# A nanobody against a RelE/ParE family toxin

The target is a type II toxin-antitoxin system RelE/ParE family toxin from an unclassified Rhizobium.

Target sequence: MGYTLRPQAERDIIEAVKYIADHNPVAARRLRIDLLETMRRLGDMPMLGRHRDGTAEDLRSFPEGSYLIFYRVVKDGVAIIRVLHAARDWSNAMREPRY

Starting nanobody, numbered sequentially along the chain: QVQLVETGGGLVQAGGSLRLSCAASGNISSFDLMGWFRQAPGKQRELVAAILVNGSIDYADSVKGRFTISRDNTKGSVYLQMNSLKPEDTAVYYCAALEVIRPYRRISYWGRGTQVTVSS

All structures and binding outcomes here are computed predictions, not measurements.

## CDR1 and CDR3

Problem: The binder's S29, in CDR1, only grazes target R50. Is S29Q expected to raise or lower affinity relative to the reference, the best design so far?

Solution: It is expected to do neither, so the starting design remains the reference. Glutamine also just brushes R50, apparently finding no use for its extra reach.

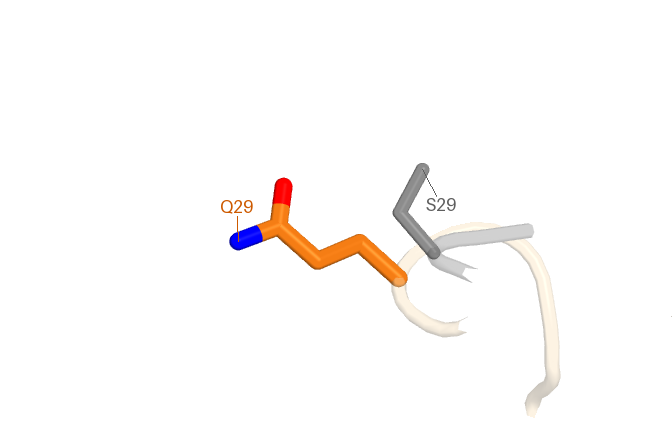
S29Q, with no target residue near enough to draw; close-ups show old side chains in gray, new ones in orange and target residues in blue. Dashes in these pictures mark polar contacts in a single prediction; a bond that most other predictions lack is treated as absent in the text.

Problem: Binder D32 forms salt bridges with target R50 and R52. In CDR3, I101 skims target R52, while Y104 packs against and hydrogen-bonds to target R82. Do D32Q, I101H and Y104Q together weaken or strengthen the grip?

Solution: They are predicted to weaken it and are dropped. The variant has no reliable modelled pose. Losing the negative charge or the aromatic ring could each hurt, but their effects cannot be separated.

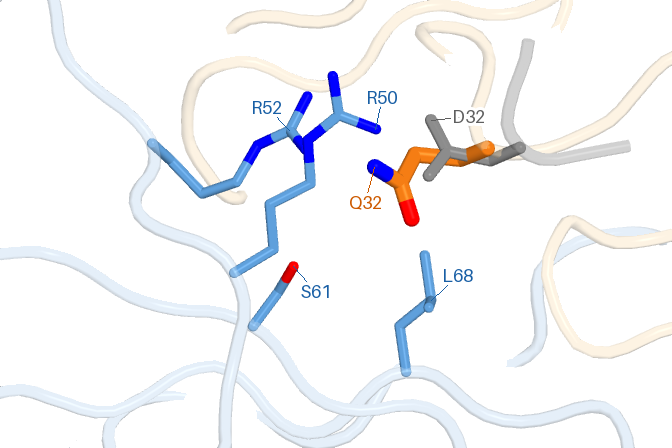
D32Q with target R50, R52, S61 and L68.

Problem: Binder R105, in CDR3, makes no lasting target contact. Is a colleague right to think that R105L binds more poorly than the reference?

Solution: No, it is predicted to bind more strongly and becomes the reference. Leucine packs against target M94, and binder A97 gains a backbone hydrogen bond to target W90. A nonpolar side chain probably suits the methionine better than a charged one.

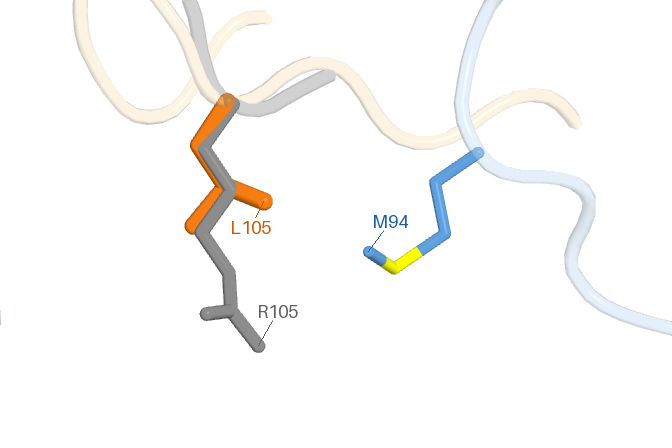
R105L with target M94.

Problem: Binder R106, next along CDR3, hydrogen-bonds to the backbone of target H85, A86 and R88, and pairs backbone to backbone with M94. Should R106Y go into affinity maturation?

Solution: Yes, predicted binding improves greatly, and this is the new reference. Tyrosine packs against and hydrogen-bonds to target D89. In the binder's framework, F37 gains target M94, L47 shifts from target W90 to A87 and S91, and R45 no longer sits near the like-charged target R95. Binder L52 loses target A86. The benefit may come from this wider resettling as well as from the ring itself.

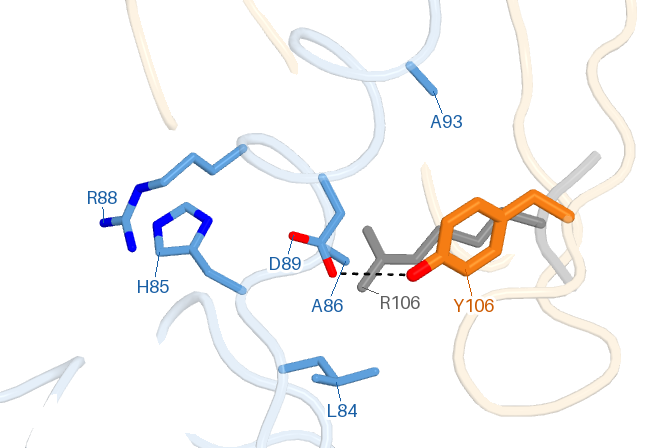
R106Y with target L84, H85, A86, R88, D89 and A93.

## Around the target's helical stretch

Problem: Binder D58, in CDR2, hydrogen-bonds to target S66 and H85 and rests on A87. Binder A96, at the base of CDR3, touches target W90. How do D58G and A96V together affect binding?

Solution: Very unfavourably: predicted binding suffers badly, no dependable pose emerges, and the reference stands. Glycine cannot replace the aspartate's hydrogen bonds, and valine may crowd W90. Either could be responsible.

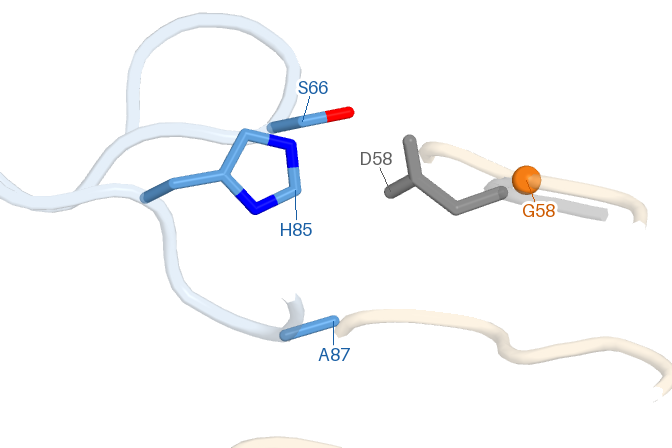
D58G with target S66, H85 and A87.

Problem: Binder L33, in CDR1, lies against target A86, A87 and W90. True or false: L33F would cost some binding.

Solution: True, a large loss is predicted, so leucine stays. Phenylalanine keeps A86 and W90 but trades A87 for target L68. The rigid ring may fit this space poorly, though the contacts alone do not explain so large a drop.

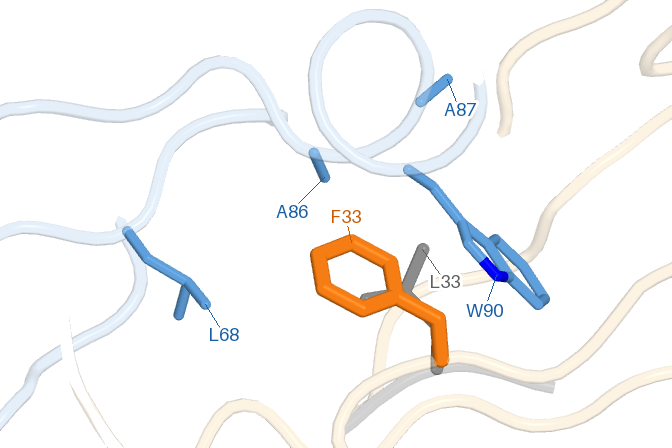
L33F with target L68, A86, A87 and W90.

Problem: Binder Y106 packs against target D89 and hydrogen-bonds to it. Is Y106F expected to enhance or reduce affinity?

Solution: Neither is expected, and the reference keeps tyrosine. Phenylalanine gives up the hydrogen bond but contacts target L84, D89 and A93. This suggests that the ring matters more than its hydroxyl.

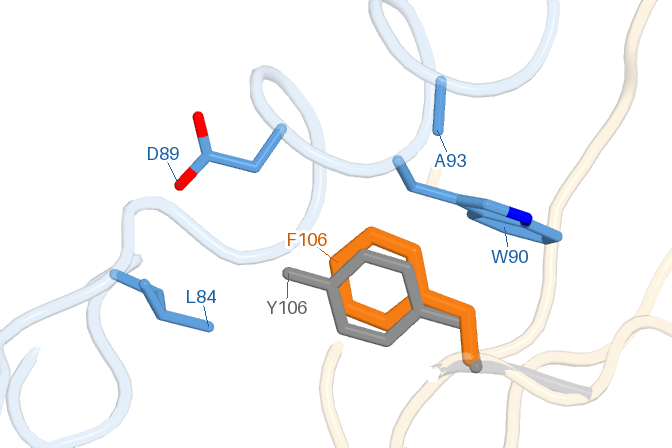
Y106F with target L84, D89, W90 and A93.

## CDR2 and CDR3

Problem: Binder N54, in CDR2, touches target P63 and hydrogen-bonds to the backbone of G65. Does N54W loosen or tighten the binder's hold?

Solution: The modelled hold loosens, so asparagine is retained. Tryptophan still meets P63, but the hydrogen bond disappears and binder S56 stops packing on G65. A small polar side chain seems better matched to this exposed target backbone.

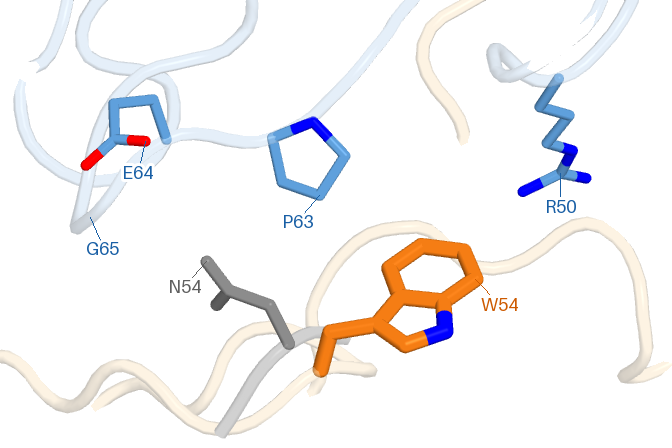
N54W with target R50, P63, E64 and G65.

Problem: Binder L98, in CDR3, presses against target W90. Is it true, as a colleague suspects, that L98H binds more poorly than the reference?

Solution: Yes, far more poorly by prediction, and it is discarded. No trustworthy pose is found. The polar histidine ring is probably a poor substitute for leucine against the tryptophan's nonpolar face.

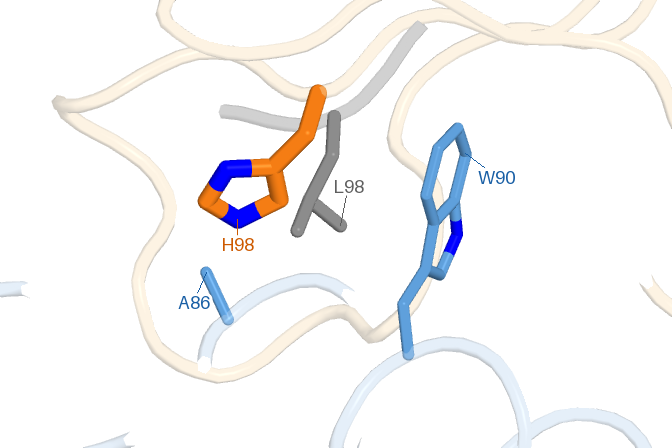
L98H laid onto the earlier design's pose, with target A86 and W90.

Problem: Binder L52, in CDR2, sits against target S66 and L68. Does L52W belong in the maturation round?

Solution: No, it severely undermines predicted binding and is left out. Tryptophan adds target A86, and binder Y104 reaches target D89, but binder N54 loses its hydrogen bond to target G65. The extra bulk may displace CDR2, outweighing the added contact.

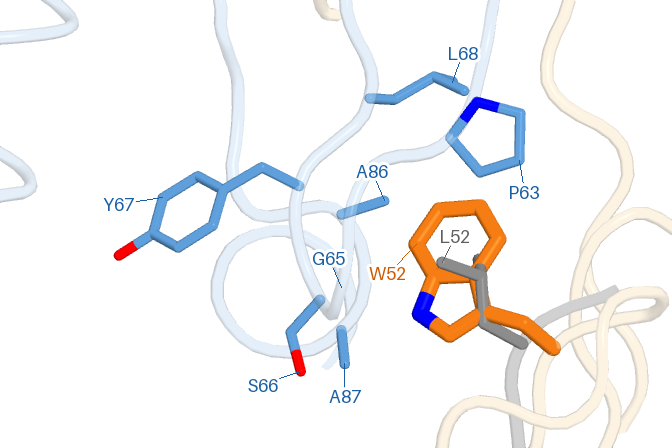
L52W with target P63, G65, S66, Y67, L68, A86 and A87.

Problem: Binder P103, in CDR3, rests on the target's strand residues F70, R82 and L84. What is the effect of P103Y?

Solution: It is about neutral for predicted binding, so the reference is unchanged. Tyrosine keeps F70 and R82 and exchanges L84 for target L59 and I81, while binder Y106 loses its hydrogen bond to target D89. This largely nonpolar patch seems to accept a bigger ring without rewarding it.

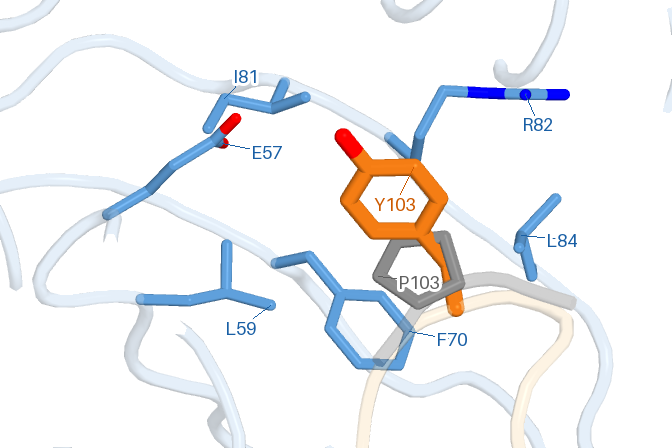
P103Y with target E57, L59, F70, I81, R82 and L84.

## Across the binding loops

Problem: Binder M34, in CDR1, has only glancing contact with target W90, and V53, in CDR2, touches target P63. True or false: M34L with V53Y would sacrifice binding.

Solution: False; the pair gains predicted binding and enters the reference. L34 remains marginal to W90, whereas Y53 spreads across target R50, P63 and L68. Binder A50 now packs on target W90, and binder V100 on target R52. The tyrosine's broader surface is a plausible cause, but neither mutation is tested alone.

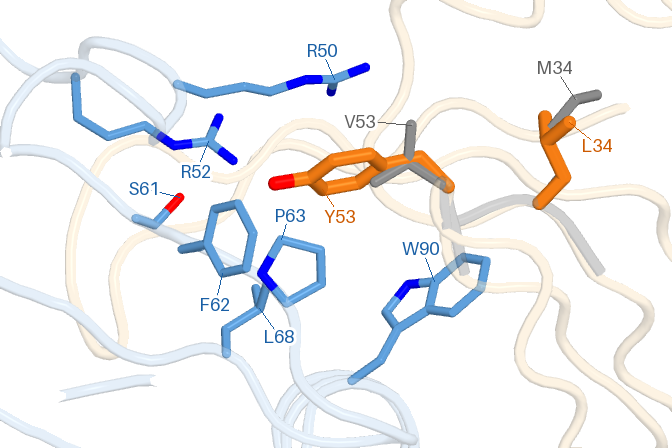
V53Y and M34L with target R50, R52, S61, F62, P63, L68 and W90.

Problem: Binder Y53 covers target R50, P63 and L68. Binder V100 packs on target R52 and F70, with a backbone hydrogen bond to R52. Binder Y104 hydrogen-bonds to target R82 and lies against it and L84. Are Y53F, V100I and Y104P together expected to enhance or reduce affinity?

Solution: They are expected to reduce it sharply and are not kept. The variant cannot be placed with confidence. Proline removes the ring at 104 and may distort CDR3, but the other mutations could also contribute.

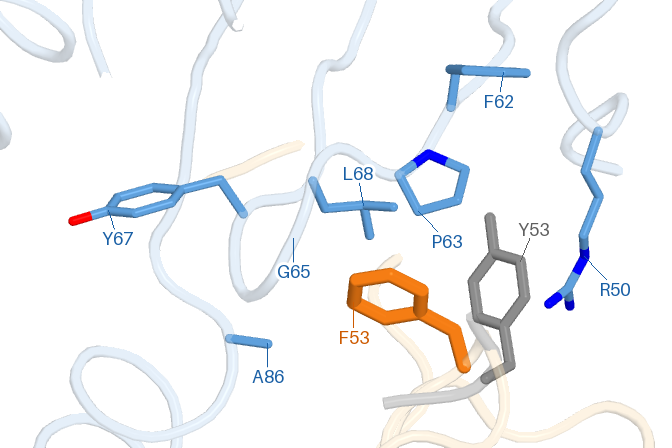
Y53F with target R50, F62, P63, G65, Y67, L68 and A86.

Problem: Binder L98 still leans on target W90. Does L98E weaken or strengthen the grip?

Solution: It greatly weakens the predicted grip, leaving no reliable pose, and leucine stays. Burying a charge against tryptophan is probably costly. Together with the histidine variant, this points to a need for a nonpolar side chain.

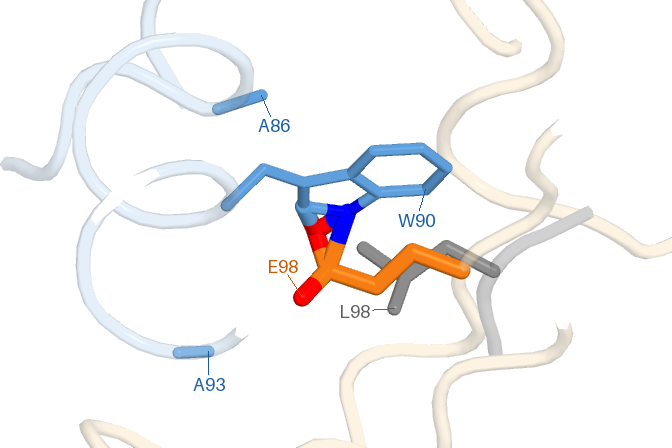
L98E with target A86, W90 and A93.

Problem: In the current reference, binder P103 contacts target F70 and R82. A colleague expects P103E to bind more poorly. Is that so?

Solution: Yes, predicted binding falls steeply, the pose becomes uncertain, and proline is kept. Glutamate might seem a partner for R82, but it would also face nonpolar F70, with the target's acidic D53 and E57 nearby. Since tyrosine is tolerated, charge is a likelier obstacle than size.

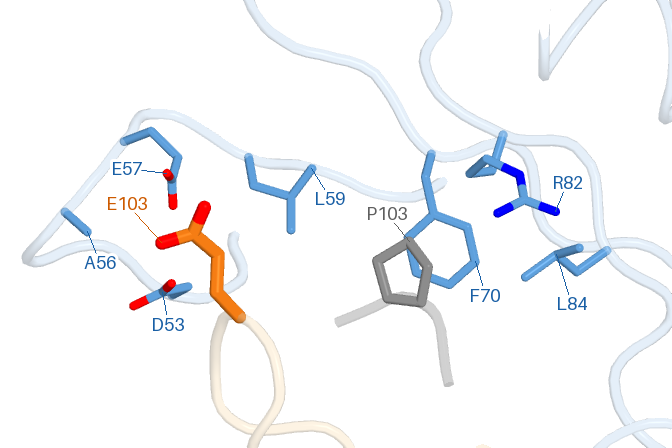
P103E laid onto the earlier design's pose, with target D53, A56, E57, L59, F70, R82 and L84.

Problem: Binder L34 scarcely reaches target W90. Should L34D be taken forward?

Solution: No, it is predicted to damage binding heavily, and the reference stands. Aspartate is equally marginal to W90, yet binder S29 and Y106 lose their hydrogen bonds to target R50 and D89 respectively, and binder Y53 leaves target L68. Position 34 usually points into a nanobody's core, where methionine or leucine fits but a charge could unsettle the loops.

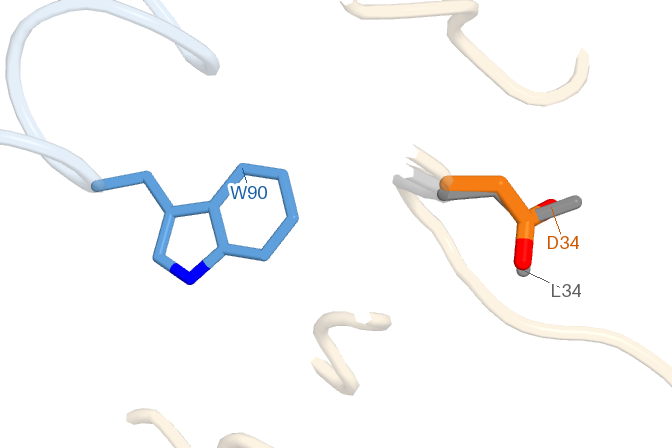
L34D with target W90.

Problem: Binder S29 has a backbone hydrogen bond to target R50. Binder S56, in CDR2, touches target G65 and hydrogen-bonds to its backbone, while S108, in CDR3, hydrogen-bonds to target W90. How would you characterise S29T, S56A and S108T together?

Solution: Favourable: predicted binding improves, and the variant becomes the reference. T29 preserves the bond to R50, and A56 retains only packing on G65. T108 keeps its hydrogen bond and adds packing on target W90 and M94. Binder F31 gains a backbone hydrogen bond to target R50, and binder L47 regains W90, while binder Y106 loses its hydrogen bond to target D89. The extra methyl group at 108 may help, but no variant isolates it.

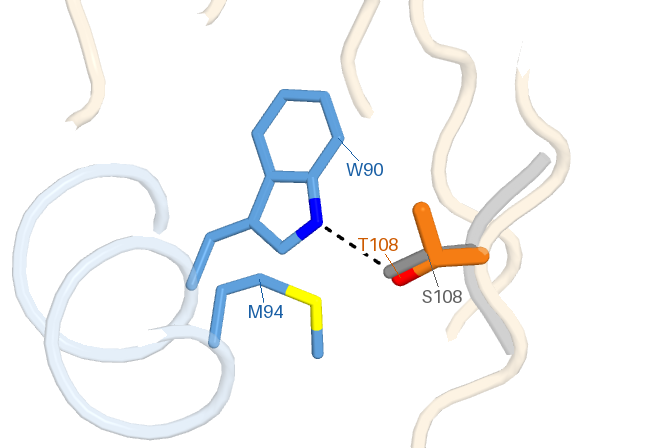
S108T with target W90 and M94.

## What this target wants

The best design carries S29T, M34L, V53Y, S56A, R105L, R106Y and S108T. Its modelled interface is confident, and it is predicted to bind far better than the starting nanobody.

Final sequence: QVQLVETGGGLVQAGGSLRLSCAASGNITSFDLLGWFRQAPGKQRELVAAILYNGAIDYADSVKGRFTISRDNTKGSVYLQMNSLKPEDTAVYYCAALEVIRPYLYITYWGRGTQVTVSS

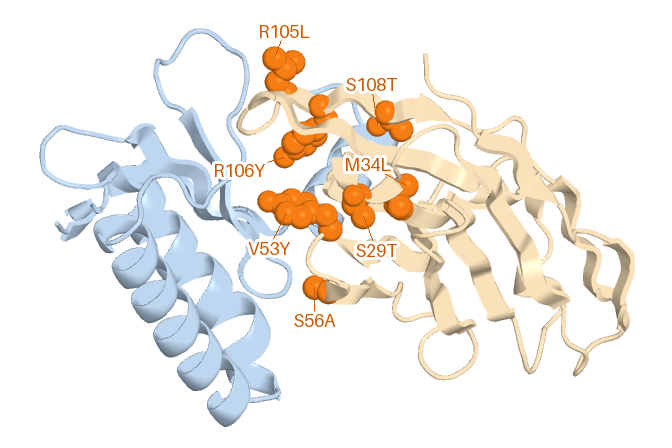
The final complex, with the target in pale blue, the binder in pale orange and side chains that differ from the start as orange spheres.

The predictions favor a largely nonpolar cradle for target W90 and M94, built from binder L33, F37, L47, A50, A96, L98, T108 and W110. They prefer leucine to arginine at binder position 105, although its M94 contact does not persist in the final model. At 106 they favor an aromatic ring beside target D89, with the hydroxyl optional.

Around this centre, the favored binder keeps D32 paired with target R50 and R52, D58 bonded to target S66 and H85, and Y53 over target R50 and P63. Binder V100 and Y104 lie on the target's strands. These positions are changed only in combinations, so their individual importance is less certain. Binder N54 appears to suit the target backbone at G65, and position 103 accepts proline or tyrosine.

The predictions argue against large aromatics at binder positions 33, 52 and 54, acidic side chains at 34, 98 and 103, and histidine at 98.